# Mutating a nanobody against CusR

The binder covers a surface of CusR, a DNA-binding transcriptional activator from Pseudomonadota, that combines an exposed strand, the face of a helix and the loops around them. The target sequence shown may be a single domain of the protein. All structures and binding effects here are computational estimates that experiments would have to confirm.

Target sequence: MTRGATRITLTSKEFTLLEFFLRHQGEVLPRSLIASQVWDMNFDSDTNAIDVAVKRLRAKIDNDFEPKLIQTVRGVGYMLEVPDGR

Starting nanobody (VHH, 120 residues): QVQLQESGGGLVQAGGSLRLSCAASGSSFRLVFMGWYRQAPGKEREFVAGILSFGLEFYADSVKGRFTISRDNDTVYLQMNSLKPEDTAVYYCAAYPRRRSPYDPTKLYWGQGTQVTVSS

Structure prediction before any mutation:
């Protein structure tokens, strides 16, 4: 997998999300867990914000690259996994 | 265990430049992330810049266009240009190793910090 020396600017929230994924490499993270740990939500809020934030992060670090780092686990949440060999 | 050693901090006038270095040692693991955080007195530690082992570079909005991160194996550098008094802080190097299992401890390794002081 190669992404080159691409410079990416992340908002504070986008980096917090990425850092959370990096701490939990290889773990499926439910959307509710992401909301509580990254957004400090009390869960009466619109959880679509999680999906939007993940989509924005993917657009910056994943959409134009292979193999993908961020995986969707339908009905559950998301996972980041760093491919072997690099 | 991973040990991180920062260097290059100091006192500089506003508008000046500094180059920080951080060397990692003692790791048998590939370091997936290396980066820089900073903490001013009375404030929370905040992300500054980071770089992944496969080349993506990340920057906080507050340093965009002024700071450049680079990496050579297990050494990471931060070139800080156009420094402002607001950049005054202790700068910490940080690294995440590759996790092989969900049962491995989630641990971010930290350096001891290097003081950067920007006078007006």
């Amino acid at each position: 997998m190669t992404r080159g020396a691409t410079r990416i600017t992340l908002t504070s929230k986008e980096f917090t999300l990425l850092e959370f994924f990096l701490r939990h490499q290889g773990e499926v993270l439910p959307r509710s867990l992401i909301a509580s740990q990254v957004w400090d939500m009390n869960f009466d809020s619109d959880t679509n914000a999680i999906d939007v934030a993940v989509k924005r992060l993917r657009a910056k670090i994943d959409n134009d690259f292979e193999p993908k780092l961020i995986q969707t686990v339908r009905g559950v949440g998301y996972m980041l996994e760093v491919p072997d060999g690099r | 265990q991973v040990q991180l050693q920062e260097s290059g901090g100091g006192l500089v006038q506003a508008g000046g430049s500094l180059r920080l270095s951080c060397a990692a040692s003692g790791s048998s693991f590939r370091l997936v992330f290396m980066g820089w955080y900073r903490q001013a007195p009375g404030k929370e530690r905040e992300f500054v810049a980071g770089i992944l082992s496969f080349g993506l570079e990340f920057y906080a909005d507050s340093v965009k266009g002024r700071f450049t991160i680079s990496r050579d194996n297990d050494t990471v550098y931060l070139q800080m240009n156009s420094l402002k008094p607001e950049d005054t802080a202790v700068y910490y190097c940080a690294a995440y190793p590759r996790r092989r299992s969900p049962y491995d401890p989630t641990k971010l390794y930290w350096g001891q910090g290097t003081q950067v002081t920007v006078s007006s």

Residues are numbered sequentially along each chain, without an antibody numbering scheme. At the start, the binder's CDR2 runs alongside target residues T6 to L10, pairing backbone to backbone. Binder F33, Y37 and F47 gather around F15 on the target helix, while CDR3 reaches target R23, Q25, E27 and D84. A script picks the mutations, and each round is built on, and compared with, the best design so far.

## Round 1: F54L/Y59S

The CDR2 pair F54L/Y59S is predicted to be harmless but brings no gain, and it is not kept. F54 lies against target R3, L69 and V82; leucine retains only R3, adding a backbone hydrogen bond to it. Serine at 59 loses the tyrosine's contact with target R7 but preserves the backbone bonds to I8 and L10, as expected for bonds that do not involve the side chain. The two mutations may each matter little, or they may offset each other.

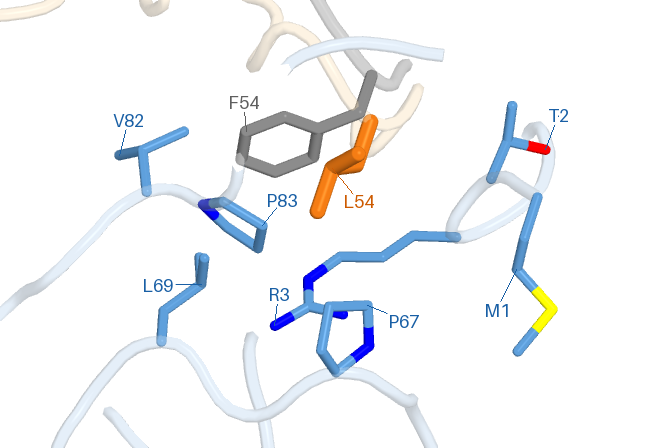
F54L with the old side chain in gray, the new one in orange and target residues, including R3, L69 and V82, in blue. Only one of the repeated predictions is pictured each time, with dashes for its possible hydrogen bonds; the discussion ignores those that don't recur across predictions.

## Round 2: Y96F

Y96F, in CDR3, leaves predicted binding about the same, so the starting design stays. Without its hydroxyl, the ring still rests against target L22 and R23, and it trades contact with E19 for Q25. The hydroxyl appears to contribute little.

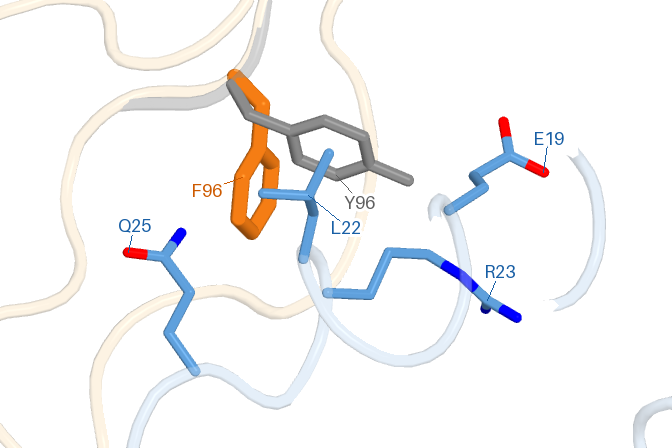
Y96F with target E19, L22, R23 and Q25.

## Round 3: F58L

With F58L in CDR2, the nanobody is predicted to bind much more tightly, and this becomes the best design so far. Phenylalanine touches target I8, L10, L18 and I61, whereas leucine reaches only I8 and L10. Binder L52 also loses contact with target L22.

These losses do not explain the gain. One possibility is that a rigid ring crowds this hydrophobic patch, while the smaller leucine lets the paired strands settle together.

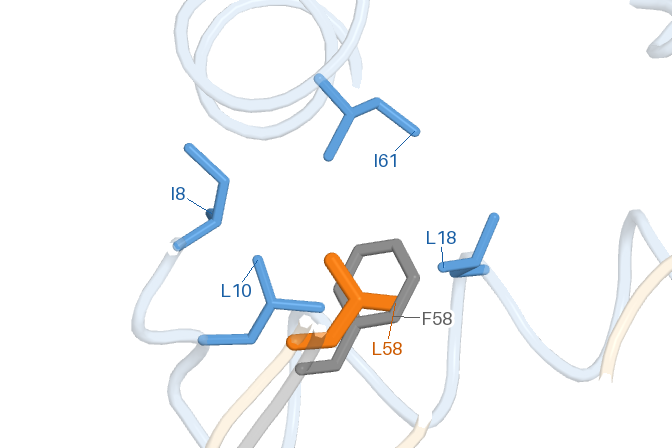
F58L with target I8, L10, L18 and I61.

## Round 4: F33A

F33A, in CDR1, is predicted to destabilize the complex severely and is dropped. The phenylalanine covers F15 and L22 on the target helix, but alanine only grazes L22. The hydrogen bond from binder Y37 to target E19 disappears, as does the contact of binder L56 with target F65. Removing the ring probably leaves a hydrophobic gap and loosens the surrounding interface.

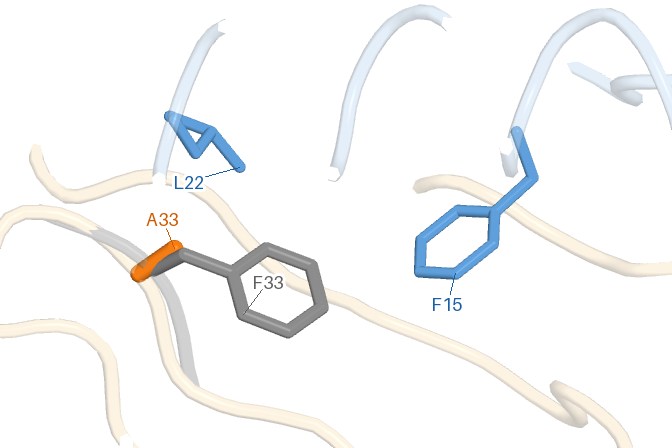
F33A with target F15 and L22.

## Round 5: Y103V

Y103V is predicted to be neutral and is not carried forward. Neither tyrosine nor valine at this CDR3 position makes lasting contact with the target. Elsewhere, a hydrogen bond between the backbone of binder F67 and target R7 is lost without evident cost.

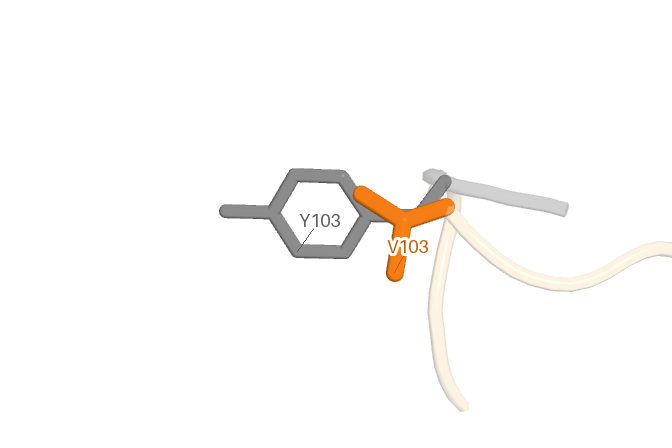
Y103V, with no target residue near enough to be drawn.

## Round 6: F54V

F54V is predicted to stabilize the complex and joins F58L in the best design so far. In this background F54 touches only target L69. Valine keeps that contact, adds R3 and forms backbone hydrogen bonds with target T2 and R3. Nearby, binder L56 gains a backbone bond to target G4, while the bond from binder F67 to target R7 is lost.

Valine is compact and favors an extended backbone, which may help CDR2 pair with the target's N-terminal segment. Leucine gave no gain here in round 1, though it came with Y59S and before F58L.

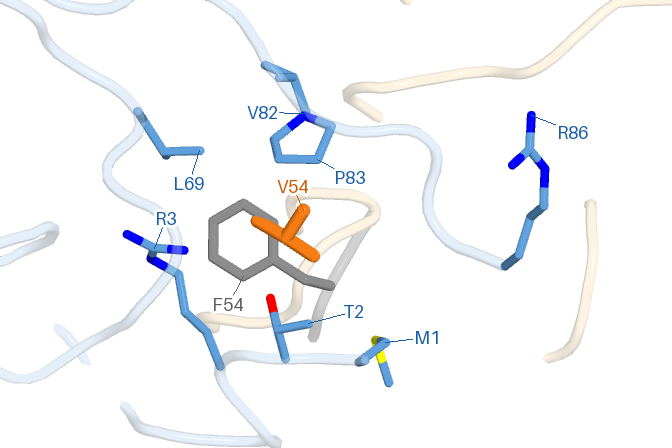
F54V with target residues including T2, R3, L69 and V82.

## Round 7: Y59H

Predicted binding hardly changes with Y59H, and tyrosine stays. Like serine in round 1, histidine gives up contact with target R7 and holds the backbone bonds to I8 and L10. This CDR2 position seems to contribute mainly through its backbone.

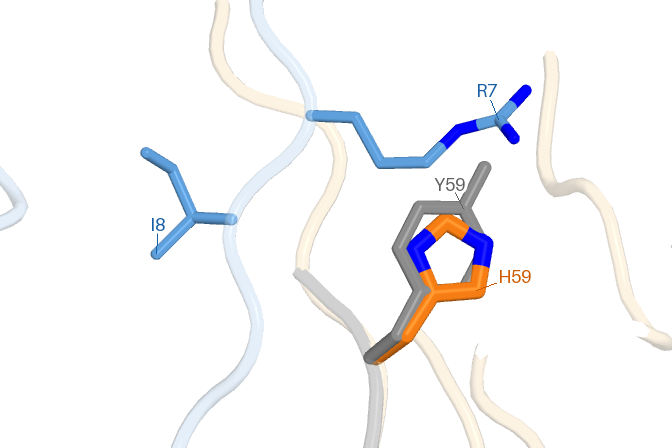
Y59H with target R7 and I8.

## Round 8: Y96Q/R99I

Together, Y96Q/R99I in CDR3 are predicted to be helpful, and both enter the best design so far. Glutamine at 96 keeps the tyrosine's contacts with target L22 and R23 but leaves E19, which binder L108 now touches. R99 had a salt bridge to target E27 and a hydrogen bond to the backbone of Q25. Isoleucine loses both and lies against target R23 and Q25, with its own backbone still bonded to Q25.

Elsewhere, binder R30 no longer sits near the like-charged target R86, and binder T106 loses its hydrogen bond to target R23. An exposed salt bridge can be worth little in water, so nonpolar contact may be a good exchange. Neither mutation is tested alone, however, and the credit belongs to the pair.

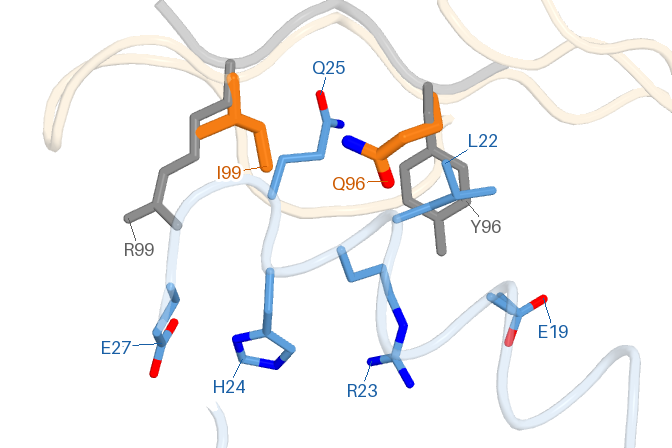
Y96Q/R99I with target residues including E19, L22, R23, Q25 and E27.

## Round 9: P97A

The P97A variant is predicted to bind far more weakly, so proline remains in CDR3. The backbone of P97 hydrogen-bonds to target Q25, which alanine only brushes. Neighboring binder I99 loses its own bond to Q25 and its contact with target R23. Since proline restricts backbone rotation, it plausibly holds the loop in the shape these interactions need.

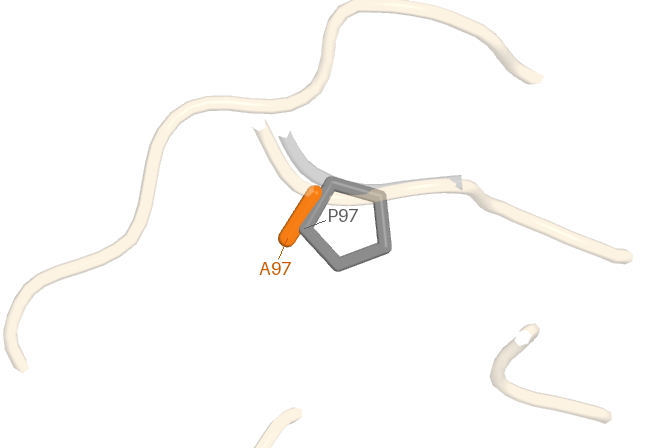
P97A, with no target residue close enough to appear.

## Round 10: L58Y

L58Y is predicted to be very harmful and is discarded. Leucine fits against target I8 and L10, but the tyrosine variant has no reliable modelled binding position, so its contacts cannot be read. A larger ring with a polar hydroxyl is probably hard to accommodate in this hydrophobic patch.

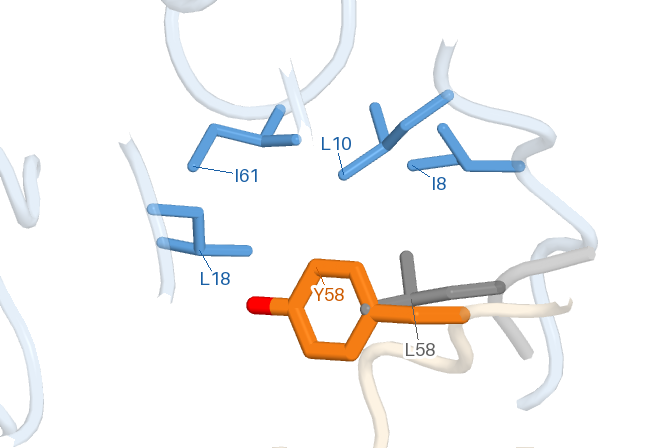
L58Y with target I8, L10, L18 and I61.

## Round 11: L58F

L58F, which restores the starting residue, is predicted to destabilize the complex strongly, and leucine is retained. The ring again reaches target L18 and I61 as well as I8 and L10. Meanwhile, binder V54 loses its backbone bond to target T2 and its contact with L69, and binder L56 loses its backbone bond to target G4.

A residue can thus touch more of the target while the design fares worse. Along with rounds 3 and 10, this suggests that an aromatic ring at 58 disturbs the fit of CDR2.

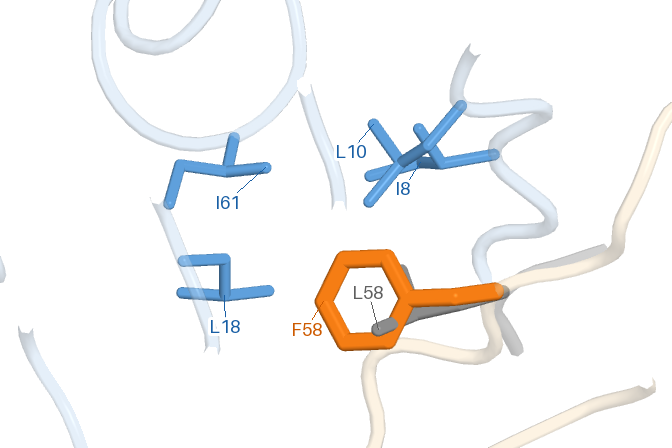
L58F with target I8, L10, L18 and I61.

## Round 12: L56Q

L56Q, in CDR2, is predicted to weaken binding greatly and is set aside. Leucine nestles against target R3, I61 and F65 while its backbone bonds to G4. With glutamine, no dependable arrangement of the complex emerges. A polar amide is likely a poor partner for the nonpolar I61 and F65.

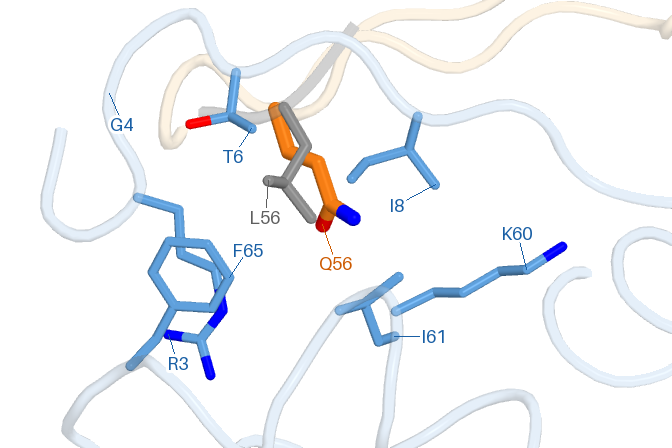
L56Q laid onto the earlier design's pose, with target residues including R3, G4, I61 and F65.

## Round 13: R30V

R30V, in CDR1, is predicted to be harmless, with no benefit that would carry it forward. Arginine makes only marginal contact with target D84, and valine has no consistent partner. The positive charge at this edge of the interface seems dispensable.

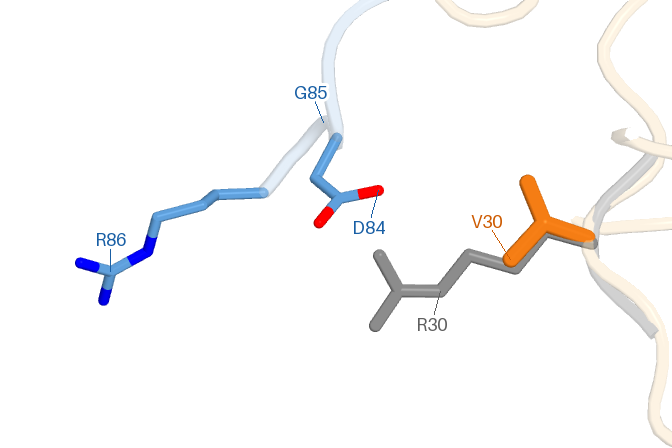
R30V with target D84, G85 and R86.

## Round 14: L56W

With L56W the nanobody is predicted to bind much more weakly, and leucine again stays. Its contacts with target R3, I61 and F65 give way to a complex too uncertain to interpret. Tryptophan is largely hydrophobic but far bulkier, so this round and round 12 together suggest that the site selects for size as well as nonpolar character.

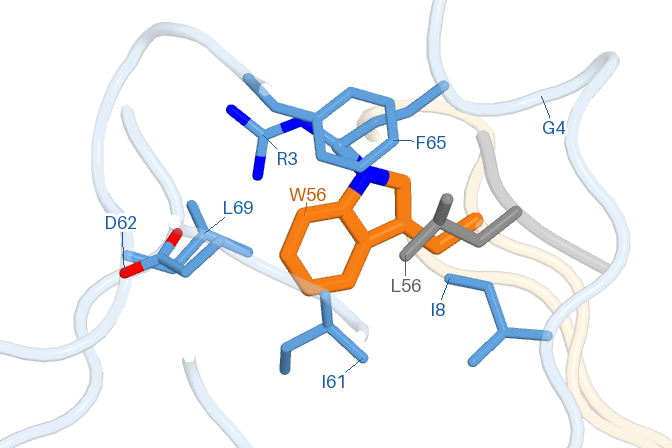
L56W with target residues including R3, I8, I61, F65 and L69.

## Round 15: F33W

A large predicted destabilization follows F33W, which is not adopted. Tryptophan keeps the contact with target L22 but loses F15, and the binder shifts on the target. Binder Y37 also leaves F15, and binder V54 loses its backbone bonds to target T2 and R3. New contacts, such as binder F47 with target E19, do not compensate. The larger ring probably cannot fit where phenylalanine sits.

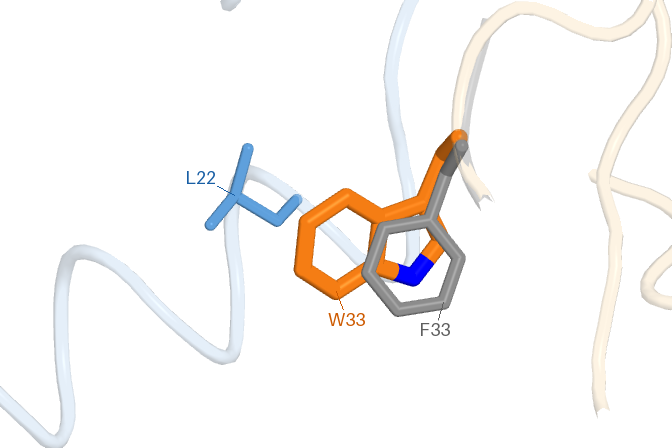
F33W with target L22, the old binder laid onto the new pose.

## Round 16: F33Y/L108N

F33Y/L108N is predicted to be strongly harmful, and neither mutation is kept. Tyrosine preserves the contacts with target F15 and L22, while asparagine in CDR3 replaces leucine's packing against target E19 with a hydrogen bond. Farther away, binder V54, L56 and I99 lose hydrogen bonds to target T2, G4 and Q25, respectively. Burying a hydroxyl at 33 or removing nonpolar surface at 108 could be responsible, but this round cannot separate them.

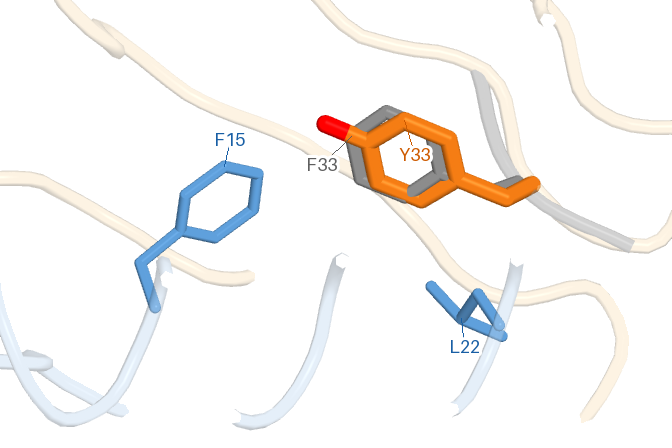
F33Y with target F15 and L22.

## The best design and what the target favors

The best design overall comes from round 8 and carries F54V/F58L/Y96Q/R99I. It is predicted to bind much more tightly than the starting nanobody, with a confidently modelled interface.

Final sequence: QVQLQESGGGLVQAGGSLRLSCAASGSSFRLVFMGWYRQAPGKEREFVAGILSVGLELYADSVKGRFTISRDNDTVYLQMNSLKPEDTAVYYCAAQPRIRSPYDPTKLYWGQGTQVTVSS

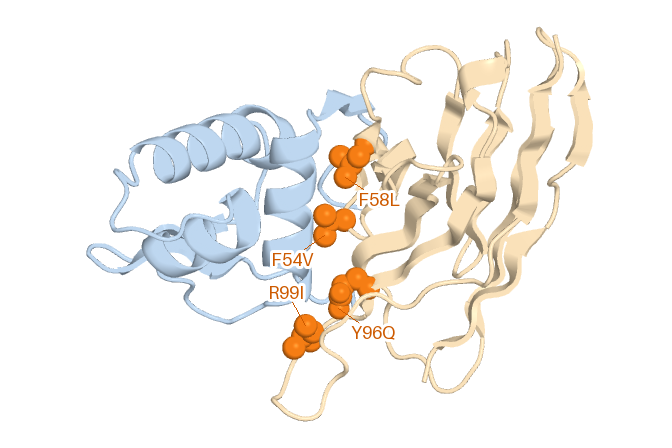
The whole final complex, with the target in pale blue, the binder in pale orange and side chains that differ from the start as orange spheres.

The predictions favor a CDR2 that pairs its backbone with the target from T2 to L10 and presents modest aliphatic side chains: valine at 54 against target R3 and L69, leucine at 56 against I61 and F65, and leucine at 58 against I8 and L10. Binder E57 keeps a salt bridge to target R7, though it is never varied.

On the target helix, F15 and L22 are best served by phenylalanine at binder position 33, with Y37 and F47 also touching F15. In CDR3, the predictions favor proline at 97 and the Q96/I99 pair along target L22, R23 and Q25. Binder positions 30, 59 and 103 tolerate the replacements tried.

The changes to avoid, on these predictions, are aromatic rings at 58, polar or very bulky residues at 56, shrinking or enlarging F33, the F33Y/L108N combination and loss of P97. This surface appears to reward side chains that fit while leaving the backbone hydrogen bonds intact.